An antibody Fv against a Stappiaceae response regulator

The starting design is an antibody Fv that sits across a largely helical patch of a response regulator transcription factor from Stappiaceae, with loops from both its heavy chain (HC) and light chain (LC) at the interface. Every structure and binding outcome here is a computed prediction, and none has been measured.

Target sequence: MDGIAGAYFCERESFDEKLLDDADGFTTRTEGIAPGLKVLSTRQREIVRLASEGLLNKQIAWQLGITVATVKAHMSLAIERLSARNRTHAVAIYVRETLTR

Starting design: VH: QVQLQQSGPELVKPGVSVKISCKASGYTFDLYHMYWVKQRPGQGLEWIGWILLGEDKIKYNEKFKGKATLTADTSSSTASMQLSSLTSEDSAVYFCARRDSAGLAYWGQGTSVTVSS VL: DIVLTQSPASLAVSLGQRATISCRASESVYYLVYDNLNWYQQKPGQPPKLLIYRASNLESGIPARFSGSGSRTDFTLTINPVEADDVATYYCQQDNESSTTFGSGTKLEIK

Here is the predicted structure of the unmutated complex.
């Protein structure tokens, strides 16, 4: 039972993963979203935004009502989609994009 | 659609234990906190605790430590609460509720527990 | 623990008028990046129903005549205009990782 929590079951979150892919900024509502952030899903943008407020992954998880593993999975995808080197760089890109409106 | 279906009413004598179940459907059970809330007749709401099965975490209101025990089973998508050493003070309706980013958006129908001598 | 004091305990409002319900917290409910103060409606024999989350956000499916305001320790639920379907008890709730508390409730009636 608890092996799910420790086994990188990011794929166990298929609703979020599927919604993330379907709701990605390529095909859905992009009004009001900075151009450099359109590659992120709604969930990915929220997670990076909360990270930019200084929250740790466990704090983000509690705020969103999901597991830390889920937050880590979304953060990893966000980093990849932003072509960022790491979390810190992803946050910097997010802040820069939201300030250059 | 998220649904939380609770077990039926319990009429019990003082001193015994009772187990209330909450069967979840429509979402990935392990990923969300399941809260338990008590409501005595004609009274307000009181938080008992929550369980987050995907992280093996449980949190109790201090008032209910020793009274309530929270468990959950992924294979059946069922959260359970055992209430021990029942007294008349435990007569209430008990709710399960799932938390998300918008608070407690999904509630079970409630399970009535009546403790009578 | 954060104590939530609601006022009034009960209130009677004419159809079409404004109802205002107060929730005061014994200490700030600001946790992480939000005021984590929620509002619920409960009708007899039913579970609570989420109306407002994080002080002022309207839950999906809830009519726009419900609104929330306030911050830190002082919060207000406003129902305008009041309709017959709004007869219920209303609860505020604060929620953080350590604990959750509910207000004492406010019973709304139509006069």
């Amino acid at each position: 039972m608890d092996g799910i929590a420790g086994a990188y079951f990011c794929e166990r979150e298929s609703f979020d993963e599927k919604l993330l892919d379907d709701a990605d900024g390529f095909t859905t509502r992009t009004e009001g979203i900075a151009p450099g952030l359109k590659v992120l899903s709604t969930r990915q943008r929220e997670i990076v935004r909360l990270a930019s407020e200084g929250l740790l992954n466990k704090q983000i998880a509690w705020q969103l009502g999901i597991t830390v593993a889920t937050v880590k999975a979304h953060m990893s995808l966000a980093i990849e989609r932003l072509s960022a080197r790491n979390r810190t760089h992803a946050v910097a890109i997010y802040v820069r994009e939201t300030l250059t409106r | 659609q998220v649904q939380l279906q609770q077990s039926g009413p319990e009429l019990v004598k003082p001193g015994v234990s009772v187990k209330i179940s909450c069967k979840a459907s429509g979402y990935t059970f392990d990923l969300y906190h399941m809260y338990w809330v008590k409501q005595r007749p004609g009274q307000g709401l009181e938080w008992i605790g929550w369980i987050l099965l995907g992280e093996d975490k449980i949190k109790y209101n201090e008032k209910f430590k020793g009274k309530a025990t929270l468990t959950a089973d992924t294979s059946s998508s069922t959260a359970s609460m055992q209430l021990s050493s029942l007294t008349s003070e435990d007569s209430a309706v008990y709710f399960c509720a799932r938390r998300d980013s918008a608070g407690l958006a999904y509630w079970g129908q409630g399970t009535s527990v009546t403790v009578s001598s | 623990d954060i104590v939530l004091t609601q006022s009034p305990a009960s209130l009677a409002v004419s159809l079409g008028q404004r109802a205002t319900i107060s929730c005061r917290a014994s200490e700030s409910v600001y946790y992480l990046v939000y005021d984590n103060l929620n509002w619920y409606q409960q009708k007899p024999g039913q579970p609570p129903k989420l109306l407002i989350y994080r002080a002022s956000n309207l839950e999906s499916g809830i009519p726009a005549r419900f609104s929330g305001s306030g911050s830190r320790t002082d919060f207000t639920l406003t129902i305008n205009p009041v309709e017959a379907d709004d007869v219920a008890t209303y609860y505020c709730q604060q929620d953080n990782e350590s604990s959750t508390t509910f207000g004492s409730g406010t019973k709304l009636e139509i006069k």

Numbering runs sequentially along each chain rather than by an antibody scheme. Binder residues carry HC or LC, and residues without a prefix belong to the target.

The interface gathers around the target's W62. HC H33, HC R99, LC Y31, LC D95 and LC E97 all lie against it, and HC R99 also hydrogen bonds to its backbone. The HC follows the adjoining stretch, with main-chain hydrogen bonds from HC S101 to L64 and from HC L31 to T67, while HC Y32 rests on I66 and HC E55 bonds to the backbone of V68. In CDR-L1, LC L32 and LC V33 cover L55, LC Y34 hydrogen bonds to E46 and R49, and LC N36 to Q63. Each step mutates the incumbent, the best design so far.

The first step makes HC Y27G, HC L31I and HC Y35F, and the variant is predicted to bind about as tightly as the start, which remains the incumbent. The Fv moves, and HC I31 keeps the main-chain bond to T67 while giving up leucine's contact with E13. A backbone bond can plausibly survive such a change of side chain. HC position 27 has no steady contact either way, and HC F35 loses only a glancing touch on W62.

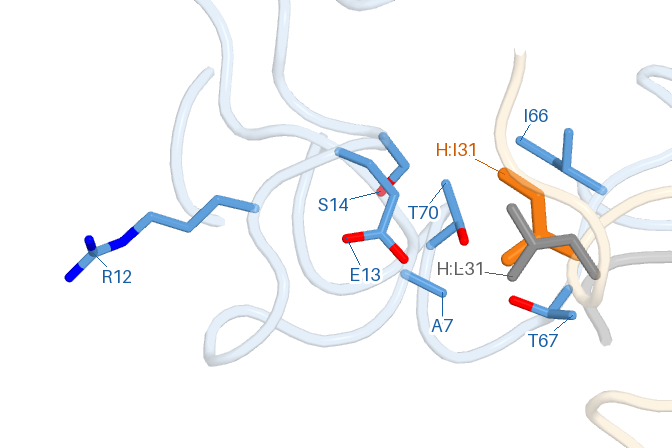
HC L31I is shown with target residues including E13, I66 and T67, the old side chain in gray, the new in orange and the target in blue. Throughout, dashed lines are the polar contacts of just the one model drawn; the text counts only contacts that most of the models share.

HC S101A with LC Y34N leaves predicted binding neither stronger nor weaker, and the pair is not kept. HC A101 holds L64 as serine did, so that contact appears not to need the hydroxyl. In the adjusted pose, the shorter LC N34 loses the hydrogen bonds to E46 and R49, and LC N36 loses its bond to Q63. The contacts do not explain why this costs so little.

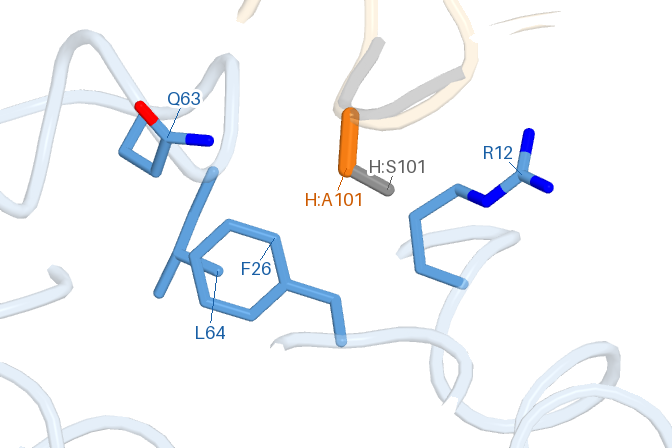
HC S101A is shown near target Q63 and L64, with the old binder overlaid on the new pose.

Next the binder takes HC L52N and LC N96K, and its predicted affinity falls sharply. HC L52 had only grazed T67, and LC N96 had grazed W62. The variant cannot be placed reliably, so there are no new contacts to read. Either a polar group near T67 or a long cation near W62 might be responsible.

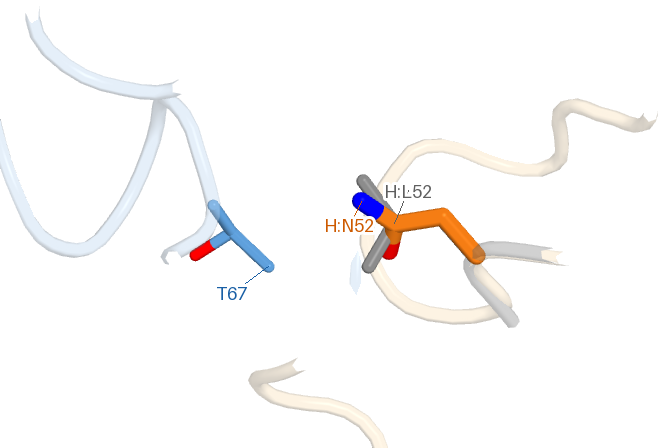
HC L52N is shown beside target T67, with the variant overlaid on the earlier pose.

The variant with HC T28E, HC R99I and LC E97Y is predicted to bind less tightly than the incumbent. It too lacks a dependable pose. HC T28 had no steady contact, but the other two residues lay against W62. Isoleucine cannot reproduce arginine's side-chain hydrogen bond to the W62 backbone, which makes HC R99I a reasonable suspect, though it is not isolated.

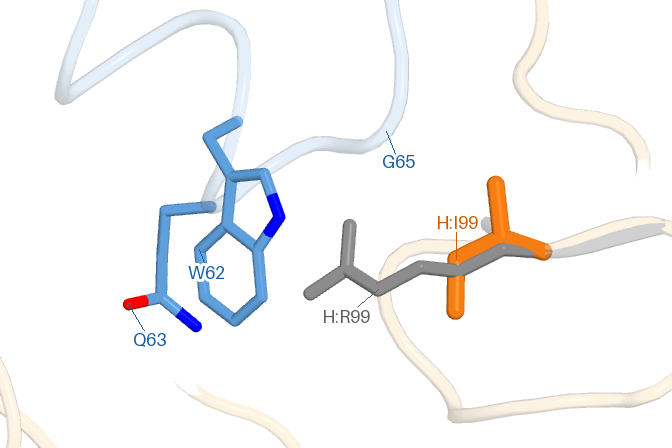
HC R99I is shown with target W62, Q63 and G65, with the variant overlaid on the earlier pose.

HC Y32N, HC S101N and LC L32T make the binder neither more nor less potent in the prediction, so the start stays. As the Fv resettles, HC N32 exchanges the ring's contact with I66 for a hydrogen bond to the G65 backbone. LC T32 stays on L55, leaves Q59 and bonds to Q63, while HC N101 touches L64 without the main-chain bond. Gains and losses may roughly cancel.

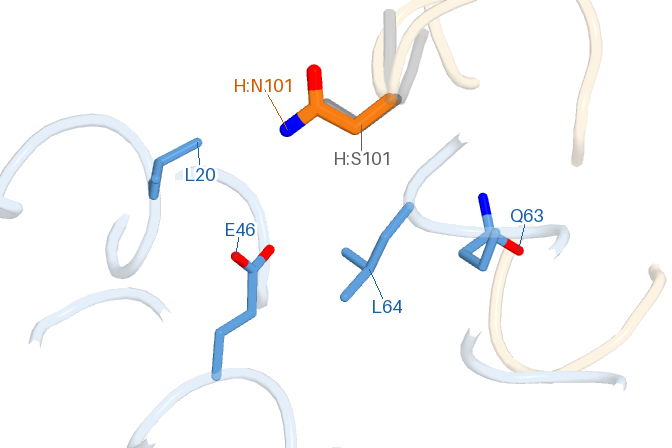
HC S101N is shown near target Q63 and L64, with the old binder overlaid on the new pose.

With LC N36Q and LC E97P, predicted affinity rises, and both mutations pass into a new incumbent. The pose adjusts, and LC Q36, a methylene longer than asparagine, keeps the hydrogen bond to Q63 while also reaching W62. LC P97 lies against W62 as glutamate did, but offers a rigid, nonpolar ring in place of a charge. Either change could make a better seat for the indole.

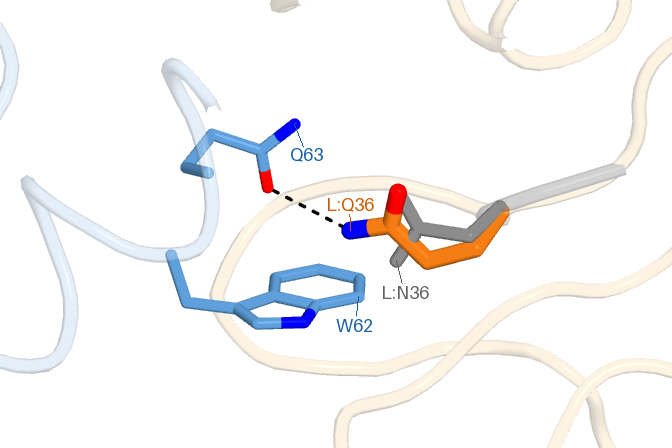
LC N36Q is shown with target W62 and Q63, with the old binder overlaid on the new pose.

The next variant combines LC V33A with the reversions LC Q36N and LC P97E, and is predicted to bind less tightly than the incumbent. LC N36 still bonds to Q63 but no longer reaches W62, and LC A33 only skims E53, where valine made firm contact. The Fv also moves, costing HC L31 its main-chain bond to T67, HC Y32 its contact with I66 and HC L52 its contact with T67. Undoing the previous gain may be explanation enough, so the alanine's share is unknown.

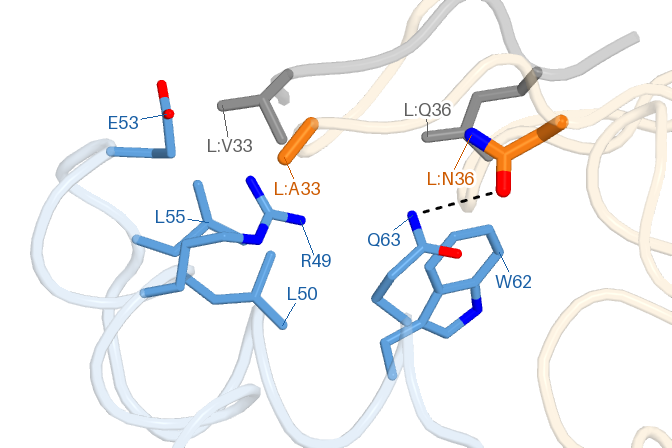
LC V33A and LC Q36N are shown with target residues including E53, W62 and Q63.

HC L31S and HC D100S leave modelled binding much as it was, and neither is carried forward. In a shifted pose, HC S31 loses the main-chain bond to T67 and HC L52 comes off the same residue. HC position 100 makes only marginal contact before and after. The contacts do not show what compensates for the looser hold on T67.

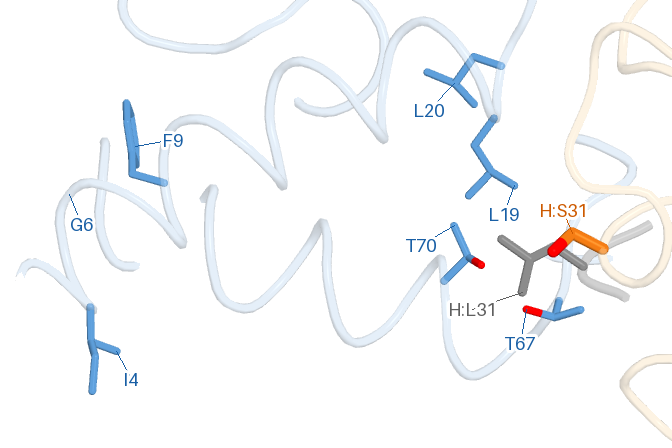
HC L31S is shown with target residues including L20, T67 and T70.

The following step introduces HC R99Y and LC Q36S, and predicted affinity drops steeply. No trustworthy pose emerges. Both original residues lay against W62, with HC R99 bonding to its backbone and LC Q36 to Q63. Serine is probably too short for glutamine's job, and tyrosine presents its donor quite differently from arginine, so both chains may lose their grip here.

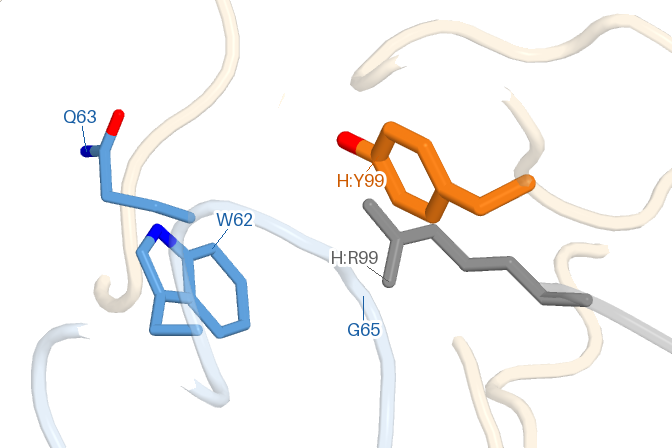
HC R99Y is shown with target W62, Q63 and G65.

The variant with HC D100S and LC L58N is expected to bind about as tightly as the incumbent, which stays. HC S100 only brushes D24 and L64, and LC position 58 has no steady contact in either form. As the pose changes, HC R98 gains a hydrogen bond to the A23 backbone and HC E55 settles against V68, while LC Y34 leaves L50. Once again the charge of HC D100 looks dispensable.

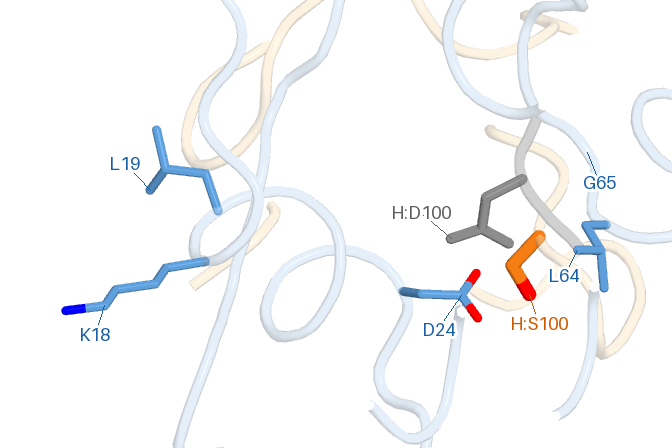
HC D100S is shown with target residues including K18, D24 and L64.

HC Y27W, HC Y32K and LC Y34D together weaken predicted binding. HC W27 finds no steady partner. HC Y32 had rested on I66 and bonded to the L20 backbone, whereas lysine bonds to the G65 backbone. LC D34 bonds to Q63 but loses tyrosine's reach to R49 and L50. The Fv moves, and the HC loses its hydrogen bonds to T67 and V68. Each of these two interface tyrosines gave way to asparagine earlier without a net cost, so the new charges or the combined loss may matter more than either ring alone.

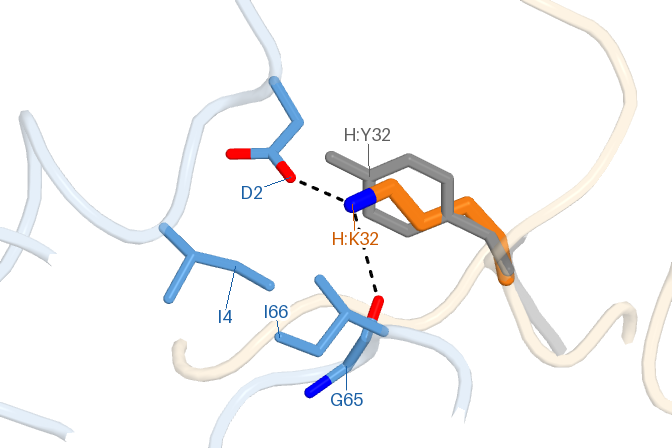
HC Y32K is shown near target G65 and I66, with the old binder overlaid on the new pose.

The binder then takes LC V33I, LC E59Q and LC D95N, and its computed affinity rises, so all three join the incumbent. The pose adjusts but the partners are unchanged: LC I33 lies against E53, LC N95 against W62, and LC Q59 has no steady contact. A neutral amide may suit the indole better than a carboxylate, which is costly to shield from water, and isoleucine offers a little more surface. The contacts do not single out a cause.

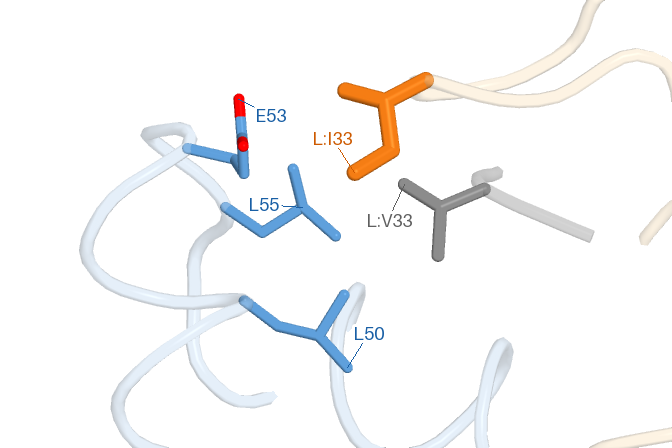
LC V33I is shown with target L50, E53 and L55.

The variant with HC G26L, HC Y32N and LC R54A is predicted to bind less tightly than this incumbent. In the altered pose, HC N32 touches G65 in place of I66, and HC S101 no longer nestles against L64. Faint contacts from HC G26 to A23 and from LC R54 to Q63 also disappear. Since HC Y32N was tolerated in different company, it cannot simply take the blame.

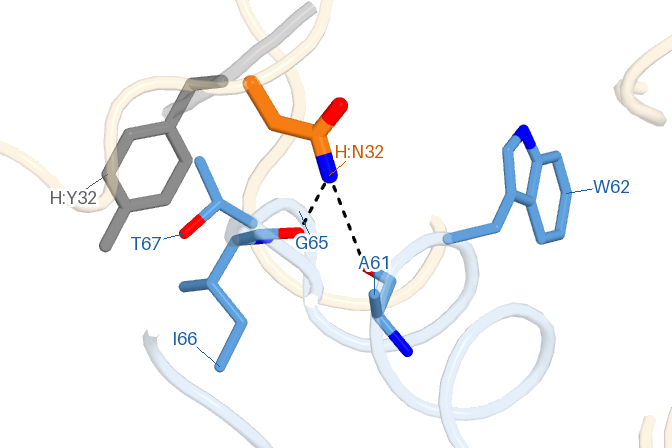
HC Y32N is shown near target G65, I66 and T67, with the old binder overlaid on the new pose.

HC L31F with LC R54G makes the binder less potent in the prediction. The contacts do not account for this: HC F31 keeps the T67 bond and adds F15, LC Y34 gains F26, and HC S101 and LC Y53 bond to the G25 backbone. LC G54 merely grazes F26. This step and the previous one both remove LC R54, which may matter more than its light touch on Q63 suggests.

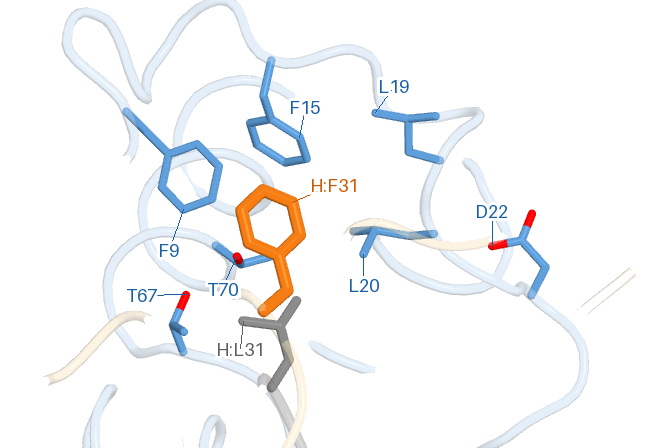
HC L31F is shown with target residues including F15, T67 and T70.

With HC L31D and HC H33Y, predicted affinity climbs, and the variant becomes the incumbent. HC D31 preserves the main-chain bond to T67 and adds a hydrogen bond to T70, which leucine's side chain could not make. HC Y33 lies against G65 as histidine did, and its larger ring may better cover the backbone that glycine leaves exposed. The two contributions cannot be separated.

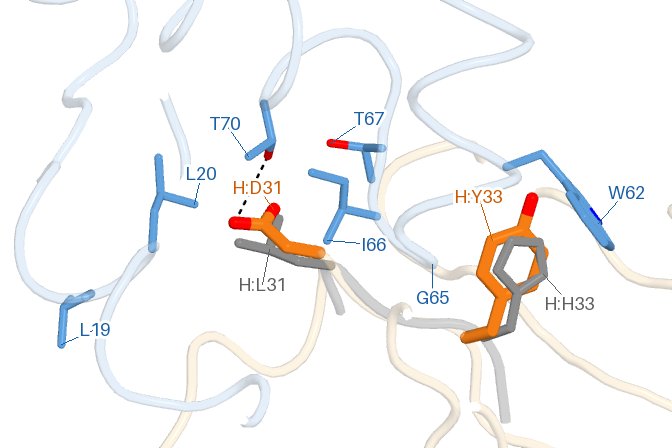
HC L31D and HC H33Y are shown with target residues including G65, T67 and T70.

The variant with HC R99Y and HC S101P is predicted to bind far less tightly than the incumbent. HC Y99 rests on G65, giving up arginine's contact and hydrogen bond with W62. HC P101 touches F26 and L64 but loses the main-chain bond, as might be expected of a residue with no amide hydrogen. LC L32 gains W62, apparently to little effect. The L64 bond was lost without net cost in the variant carrying HC S101N, so suspicion leans toward the missing arginine, though proline may also distort the loop.

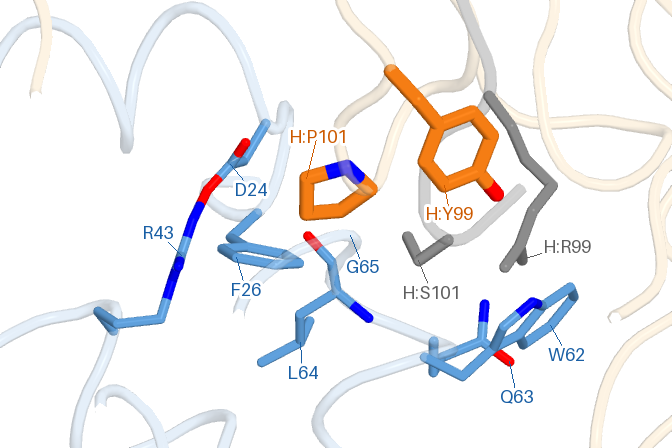
HC S101P and HC R99Y are shown with target residues including F26, W62, L64 and G65.

HC D100Q, HC S101E and LC N96S leave predicted binding about level, and the incumbent stands. HC Q100 stays against D24 and adds a hydrogen bond to its backbone. HC E101 keeps the hold on L64 and bonds to Q63, but brings its negative charge close to E46. LC S96 only brushes W62, as asparagine did, while LC N95 slips off W62 and LC I33 gains L55. Repulsion and the lost contact may offset the additions.

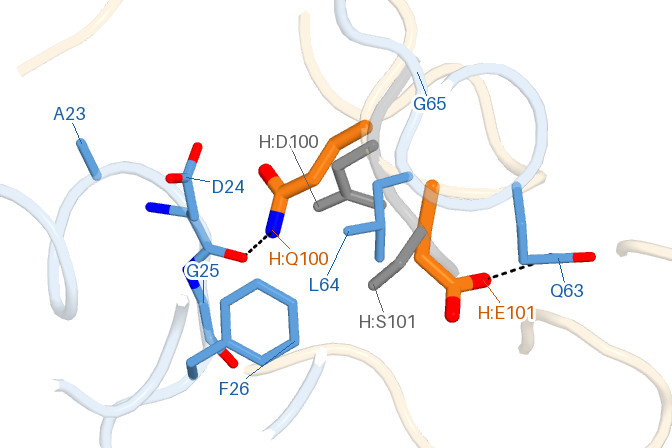
HC S101E and HC D100Q are shown with target residues including D24, Q63 and L64.

The best design overall carries HC L31D, HC H33Y, LC V33I, LC N36Q, LC E59Q, LC D95N and LC E97P. It is predicted to bind far better than the start, and its interface is modelled with confidence.

Final design: VH: QVQLQQSGPELVKPGVSVKISCKASGYTFDDYYMYWVKQRPGQGLEWIGWILLGEDKIKYNEKFKGKATLTADTSSSTASMQLSSLTSEDSAVYFCARRDSAGLAYWGQGTSVTVSS VL: DIVLTQSPASLAVSLGQRATISCRASESVYYLIYDQLNWYQQKPGQPPKLLIYRASNLQSGIPARFSGSGSRTDFTLTINPVEADDVATYYCQQNNPSSTTFGSGTKLEIK

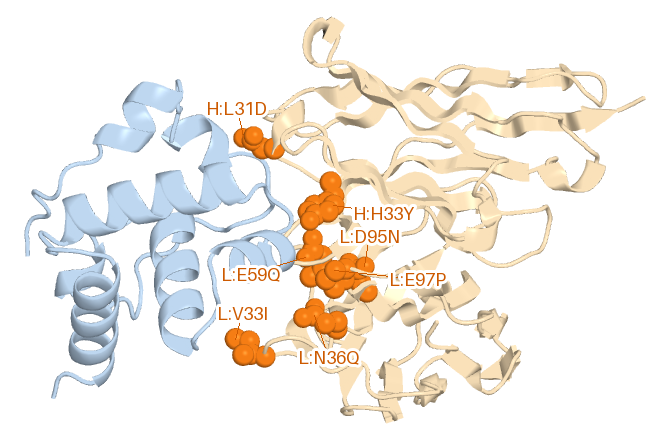
The final complex is shown with the target in pale blue, the binder in pale orange and the side chains that differ from the start as orange spheres.

The predictions favor a binder that surrounds W62 and hydrogen bonds to the target backbone from there to V68. Arginine at HC position 99 appears central, since every variant replacing it fares worse, although always alongside other mutations. On the LC side of the indole they favor uncharged residues: aromatic LC Y31, LC N95, LC P97, and LC Q36, an amide long enough to reach both W62 and Q63. Along the adjoining loop they favor an acceptor for T70 at HC position 31, together with tyrosines over I66 and G65 at HC positions 32 and 33, while retaining HC L52 and HC E55 beside T67. Aliphatic LC L32 and LC I33, with LC Y34, cover the surface from R49 to Q59.

HC positions 100 and 101 accept several side chains, but proline at the latter is best avoided. The predictions also argue against removing LC R54, placing charges at HC position 32 and LC position 34 together, or pairing HC L52N with LC N96K. Extra contacts around D24, G25 and F26 do not by themselves signal better predicted binding.